# Side-chain recognition between a minibinder and a phosphoribosyltransferase domain

The target is a phosphoribosyltransferase domain-containing protein from Actinomycetes.

Target sequence: MSAPQVALELDWAALHASVGTLAGRIRSDGTPDVVVGVLRGGAIPAVMLAHQLGVRSVRTVEITRTTSDLPHTAKIPPAVRDAAALGPLAGLDVLLVDDVVGSGATADMAEQIVRARGPARVRLAVAVINVDNWNRPDDPLHHFDYVGTTCAGWVRFPWEL

Starting minibinder: SEEEFWVKGFLQAFDMGDVDLDKLEDKVREELKDEFEDDEEFEKTLKNFMEFYKEEMEQLKEQ

The predicted pose of the binder on its target:
């Protein structure tokens, strides 16, 4: 088998257009109080969305799943490496943003951490879903509230040159 | 890394709010210059970031 090839190259213009489409959908459902980016790459679309939505609060959460491909299930949950940047969320309408989702494990952990802080509402936006890595029975396009696009394989973001 | 530059650059821009772009450029340079070994690579990345961010903000002014 040849080495995996990039299935989607997303330049800055394409990313901007995708974020604009997501922002329109998000706004029609109600503008969030805070946007939370899943570090590291999720912070970029989070800021872009916050700008387009006029949201003045952007937070981050870092999920340490550096060994998510371990041969066995680690009992240690993904560690929140920097929870101070997440801040208080009680009663807020939260938009949680990730750049790419494969299996959804990182996004699920980030959602759990956010929900544990008592927000009134949590919505999930994902710029790209790599459907080849989605191994769940449900439709990935219905698992997340807002999806920019899908690809069947590796995605390269414009900051990964 | 370039990813780290873009992440920190966007977060810095957001934290500064409505500050003008010249102040953003100065702040990003101050905060991130030491994360690059090559001054030319840093300045090229900074230039690309500022050009993109300016275009992004200009497109957002359509209200």
């Amino acid at each position: 088998m040849s080495a995996p090839q990039v299935a989607l190259e997303l330049d800055w213009a394409a990313l901007h257009a995708s974020v604009g489409t997501l922002a329109g959908r998000i706004r029609s459902d109600g503008t969030p109080d805070v946007v939370v980016g899943v570090l590291r790459g999720g912070a970029i679309p989070a800021v872009m969305l916050a700008h387009q939505l006029g949201v003045r609060s952007v937070r981050t959460v870092e999920i340490t799943r550096t060994t998510s491909d371990l041969p066995h299930t680690a009992k240690i949950p993904p560690a929140v490496r920097d929870a101070a940047a997440l801040g208080p969320l009680a009663g807020l309408d939260v938009l949680l943003v990730d750049d790419v989702v494969g299996s959804g494990a990182t996004a699920d952990m980030a959602e759990q951490i956010v929900r544990a802080r008592g927000p009134a509402r949590v919505r999930l936006a994902v710029a790209v879903i790599n459907v080849d890595n989605w191994n769940r029975p449900d439709d990935p396009l219905h698992h997340f509230d807002y999806v920019g696009t899908t690809c069947a394989g590796w995605v390269r973001f414009p900051w990964e040159l | 890394s370039e990813e780290e530059f873009w992440v920190k650059g966007f977060l810095q821009a957001f934290d500064m709010g409505d500050v003008d772009l010249d102040k953003l450029e100065d702040k990003v340079r101050e905060e991130l210059k030491d994360e690059f070994e090559d001054d030319e690579e840093f300045e090229k990345t900074l230039k690309n970031f500022m050009e993109f961010y300016k275009e992004e903000m200009e497109q957002l002014k359509e209200q």

All structures and effects on binding described here are computed predictions, not laboratory measurements.

## The binder loop and the end of helix 1

The first variant combines G17Q, in a binder loop, with L60S, in helix 3, and is a poorer predicted binder than the start. G17 originally grazes target R56, while L60 rests against target H51 and Q52. Serine offers less nonpolar surface than leucine, but the variant cannot be placed reliably on the target, and either edit could be responsible. The start remains the incumbent, the best design so far and the basis for the next variant.

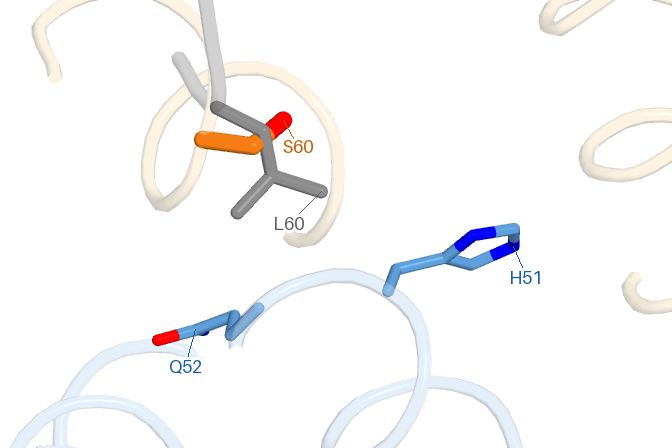
L60S near target H51 and Q52, overlaid on the earlier pose, with the old side chain gray, the new one orange and target residues blue. Dashes in these pictures mark polar contacts in a single prediction; the description keeps to bonds found in a majority of the models.

With G17A alone, computed binding goes down. No dependable pose emerges, and glycine's faint contact with target R56 explains little. The loop may need a backbone shape that glycine adopts more easily than alanine or glutamine.

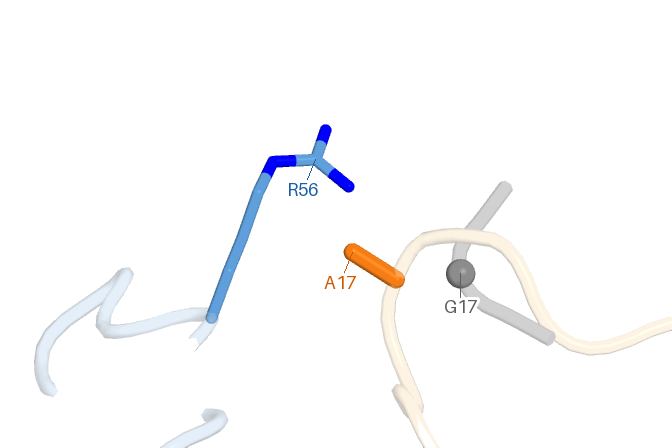
G17A beside target R56.

F14N, in helix 1, is predicted to be deleterious. The incumbent's phenyl ring lies across target V47, A50, H51, R56, S57 and V58, whereas the variant's placement is uncertain. A short, polar amide is probably a poor cover for this broad, partly nonpolar patch.

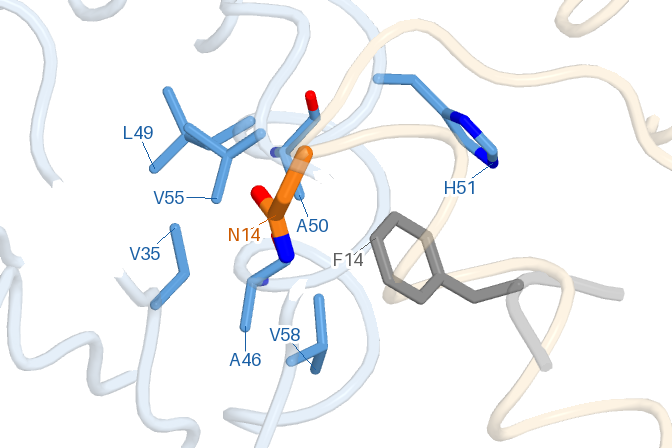
F14N overlaid on the earlier pose, with target residues including A50, H51 and V58.

At the same position, F14H is predicted to be roughly neutral. Histidine covers less of the patch, retaining target R56 and V58, but adds a hydrogen bond to the R56 backbone. Elsewhere, binder E4 gains a salt bridge to target R40. A flat ring with new polar interactions may offset the lost packing. Without a clear gain, the incumbent keeps F14.

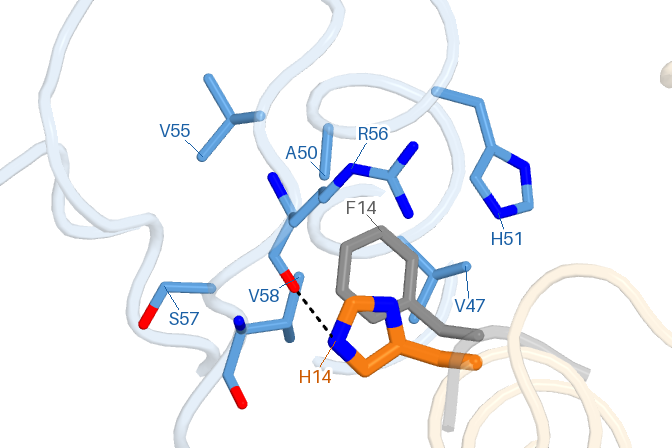
F14H among target residues including V47, H51, R56 and V58.

## Helix 3 and the middle of helix 1

Computed binding goes up with N48R, in helix 3. Asparagine has no consistent partner on the target, while the longer arginine just reaches target P158 and L161. The salt bridge from binder E4 to target R40 also appears. Extra reach may help, although such light contact leaves the cause uncertain. This variant becomes the incumbent.

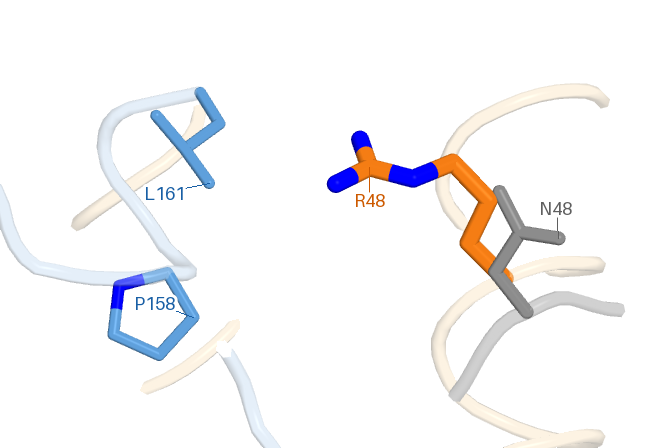
N48R with target P158 and L161.

E56A, further along helix 3, gives a poorer predicted binder. The glutamate forms a hydrogen bond with target H16, which a methyl side chain cannot do. The variant has no trustworthy pose, but losing that polar link is a plausible cause, and E56 stays.

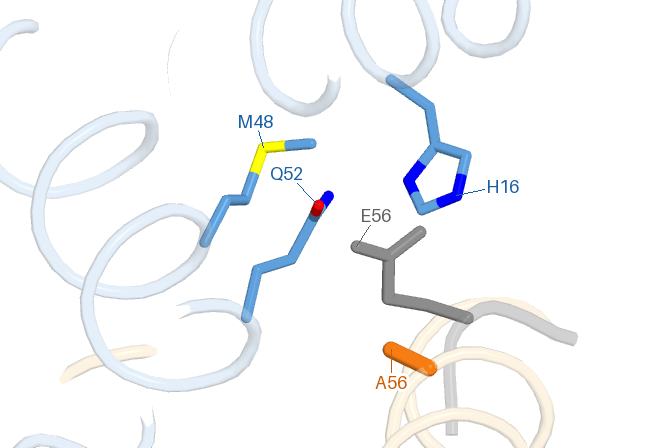
E56A with target H16, M48 and Q52.

Together, V7A in helix 1 and E55Y in helix 3 are predicted to be beneficial. Valine touches target R40 and I44; alanine keeps only R40, and binder W6 now meets I44. Binder E3 and E4 settle against target G41 and R40, respectively. Tyrosine reaches target A13 from a position that had no stable contact, though binder Q59 loses its hydrogen bond to target H16. A closer fit of helix 1, the added ring, or both could account for the gain. Both edits join R48 in the incumbent.

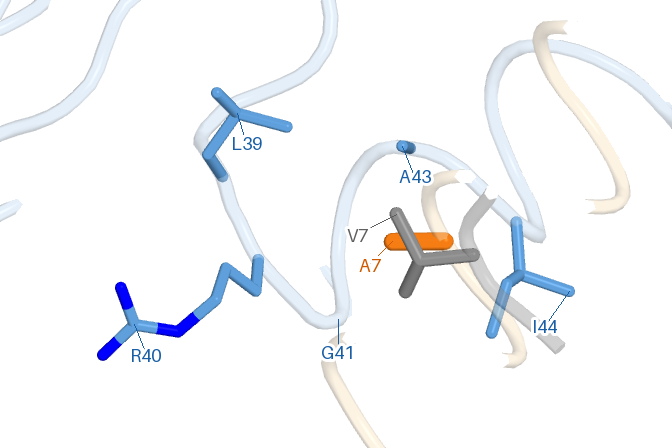
V7A with target residues including R40, G41 and I44.

Pairing A7G with F52Y, in helix 3, lowers computed binding. Glycine gives up the contact with target R40 and only brushes A43 and I44, while either ring at binder position 52 lies against target W12. Binder E3 gains a hydrogen bond to the target G41 backbone, and binder L11 reaches target V47, yet these do not compensate. Glycine may loosen the helix, or the added hydroxyl may be awkward to bury. Neither edit is kept.

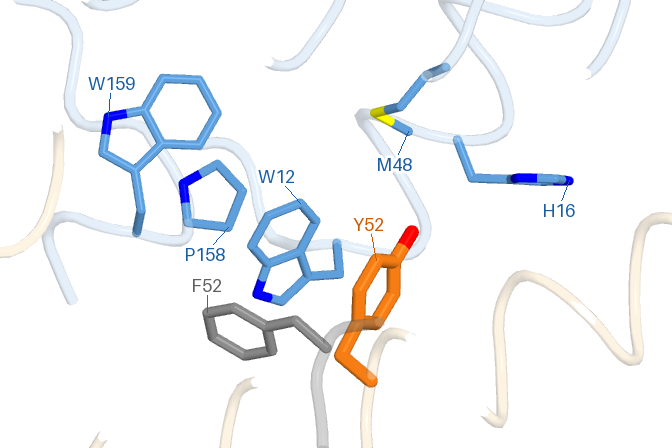
F52Y with target residues including W12, P158 and W159.

The helix 3 edit M57Y is predicted to be deleterious. Methionine leans on target H51, but tyrosine finds no lasting contact, and binder W6 separates from target I44. A flexible chain seems to fit beside this histidine better than a bulky, rigid ring.

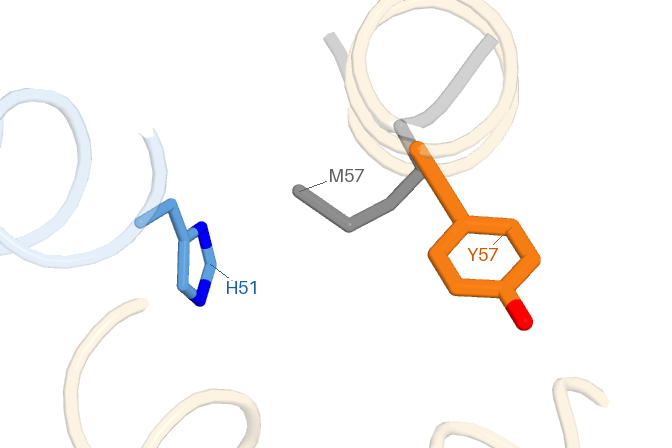
M57Y beside target H51.

A variant with L11H in helix 1 and L60Y in helix 3 is a far poorer predicted binder. In the incumbent, L11 sits against target A43 and T60, and L60 against target H51 and Q52. Both edits replace an aliphatic group with a more polar ring, which may suit these sites badly. No reliable pose is available, and the two effects cannot be separated.

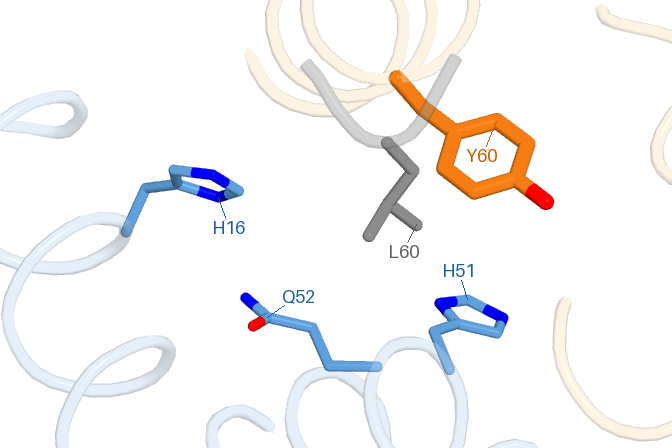
L60Y overlaid on the earlier pose, with target H16, H51 and Q52.

Computed binding falls sharply with E56K. The incumbent's glutamate lies against target H16 and hydrogen-bonds to it; with lysine, the binder's position is unresolved. Lysine reverses the charge and cannot accept a hydrogen bond when protonated. Taken with E56A, this suggests that the site favors a carboxylate or similar acceptor.

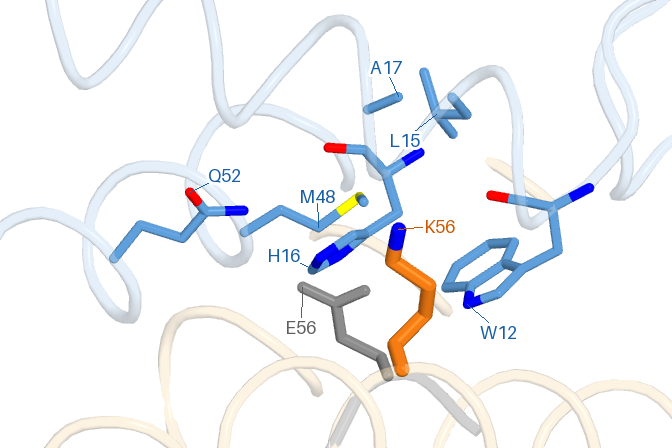
E56K overlaid on the earlier pose, with target residues including W12, H16 and M48.

Combining L11S with Y53G, in helix 3, is predicted to be strongly deleterious. Serine removes most of the side chain that meets target A43 and T60. Y53 only skims target H51, but glycine there could destabilize the binder's own fold. The variant yields no convincing complex, so either explanation remains open, and the incumbent stands.

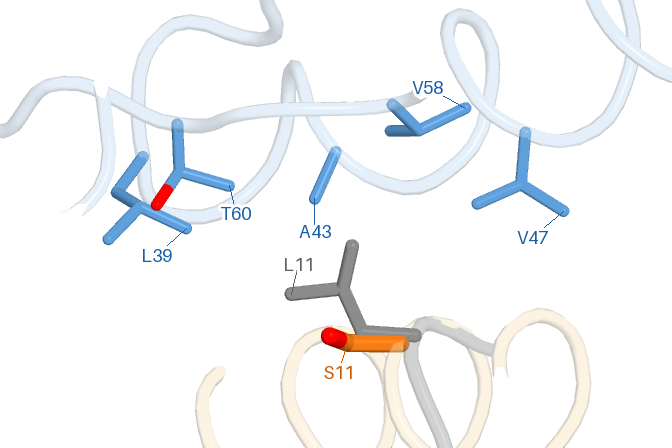
L11S overlaid on the earlier pose, with target residues including A43, V47 and T60.

## Around target W12 and W159

F10W, in helix 1, makes a far better predicted binder. Tryptophan contacts the same target residues as phenylalanine: W12, I44 and V47. Its larger ring probably fills this hydrophobic site more completely.

The effect also spreads. Binder E56 gains a hydrogen bond to target W12, while binder E3 leaves target G41, escapes the like charges of target D99 and E160, and forms a salt bridge with target R40. W10 is carried forward in the new incumbent.

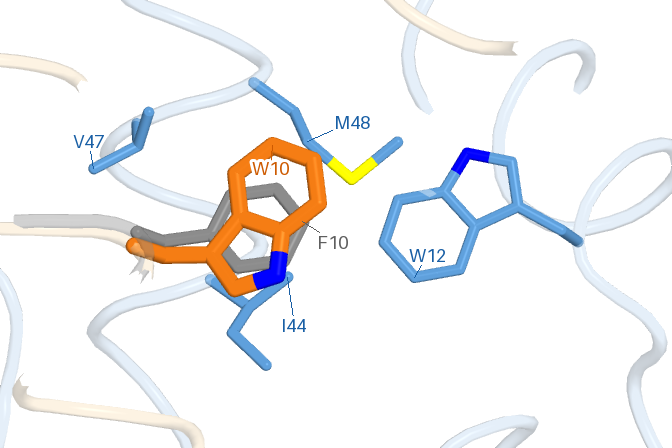
F10W with target W12, I44, V47 and M48.

When R48E and Y55R are made together in helix 3, computed binding drops steeply. In the incumbent, R48 donates a hydrogen bond to the target P158 backbone and lies along L161, while Y55 covers target W12 and A13. Neither replacement holds a contact. Binder W10 loses its packing with target W12, E56 its hydrogen bond to that residue, and F52 its contact with target P158. The original pair may steady the surrounding interface, though their separate shares are unknown.

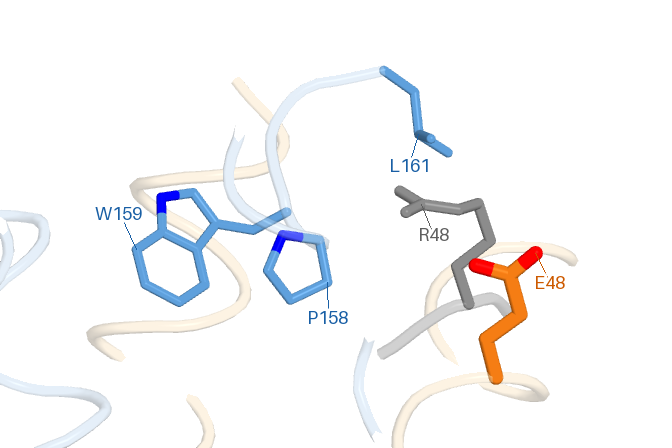
R48E with target P158, W159 and L161.

W6I, in helix 1, is a poorer predicted binder than the incumbent. Isoleucine still reaches target I44 and W159, but target R40 loses its salt bridge with binder E3 and its contact with binder A7. E3 now lies by target G41, W159 and the acidic D99. The broad indole may hold helix 1 in a position that the smaller side chain cannot maintain.

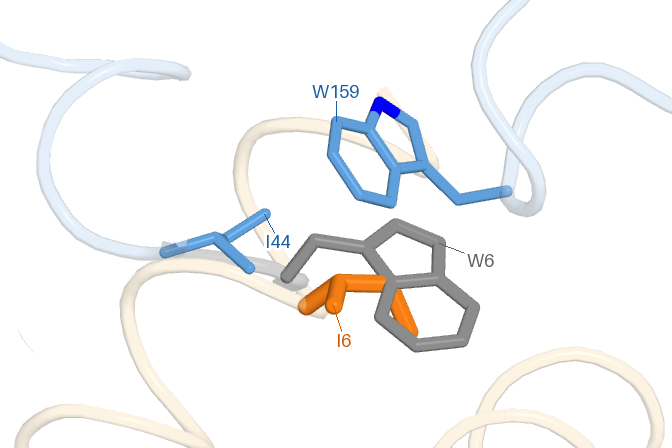
W6I with target I44 and W159.

## Target R40 and the flanking aromatic contacts

Near the start of helix 1, E4R is predicted to be deleterious. Both side chains touch target R40, but the edit turns a salt bridge into a meeting of positive charges. Binder E3 also ends up near the acidic target residues D99 and E160. Repulsion is the likely cost, and E4 is retained.

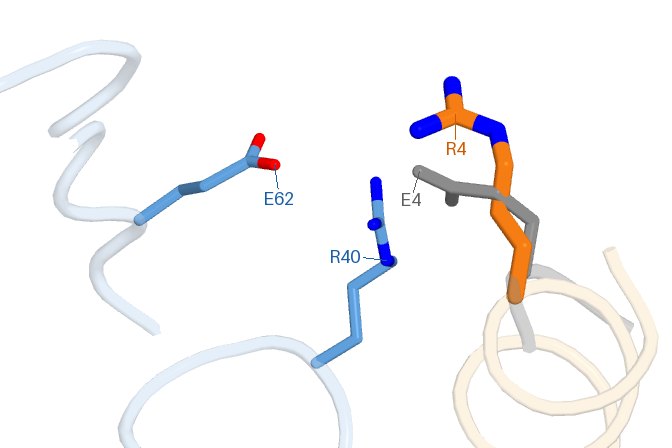
E4R with target R40 and E62.

Y55L, in helix 3, sends computed binding far down. Leucine keeps the contact with target W12 but misses A13. Binder E3 approaches the like charge of target D99, and a new contact between binder W10 and target M48 does not make up the difference. This single edit points to a role for tyrosine itself, perhaps because its long, flat side chain spans both W12 and A13.

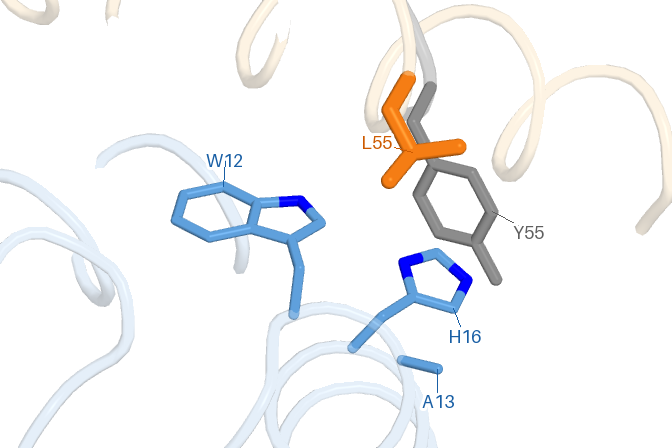
Y55L with target W12, A13 and H16.

E3W and F14Q, at opposite ends of helix 1, are jointly predicted to be strongly deleterious. The first removes the charge that pairs with target R40; the second removes the ring covering target V47, A50, H51, R56 and V58. The variant cannot be positioned with confidence. Glutamine recalls the amide of F14N, but either edit may contribute, and the incumbent is unchanged.

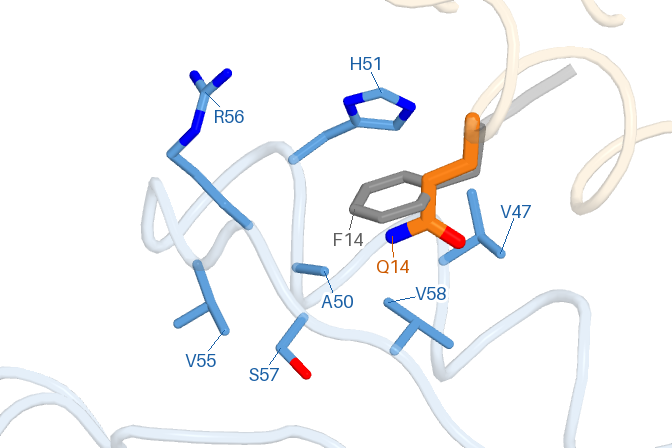
F14Q overlaid on the earlier pose, with target residues including V47, H51 and V58.

## The interface as a whole

The best design carries V7A, F10W, N48R and E55Y. It is a far better predicted binder than the start, and its interface is modelled with confidence.

Final sequence: SEEEFWAKGWLQAFDMGDVDLDKLEDKVREELKDEFEDDEEFEKTLKRFMEFYKYEMEQLKEQ

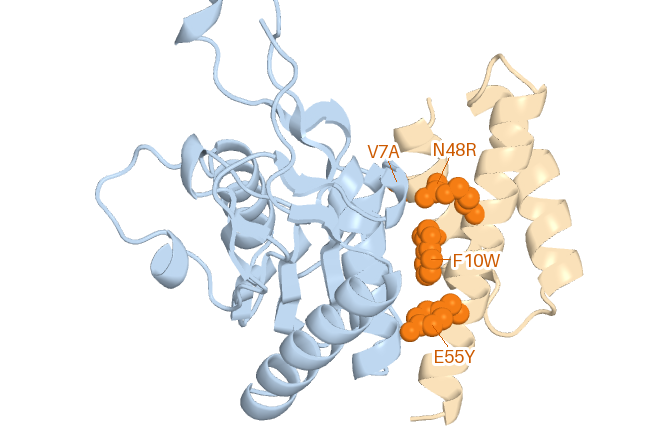
The final complex, with the target pale blue, the binder pale orange and side chains that differ from the start as orange spheres.

On binder helix 1, the predictions favor large aromatic side chains: W10 against target W12, I44 and V47, and W6 against target I44 and W159. Position 14 suits a ring over the patch around target V58, with histidine about as good as phenylalanine. Acidic E3 and E4 complement target R40. A small A7 and an aliphatic L11 are also favored, though only paired edits test them.

On helix 3, the predictions favor tyrosine at 55 across target W12 and A13, glutamate at 56 to hydrogen-bond with target W12 and H16, and arginine at 48 to reach the target P158 backbone. Flexible M57 suits target H51, while the case for nonpolar F52 and L60 rests on paired edits.

The predictions argue against positive charge at binder positions 4 and 56, removal of the carboxylate at 56, aliphatic substitutes for W6 or Y55, an amide at 14, tyrosine at 57, and replacement of the loop glycine at 17.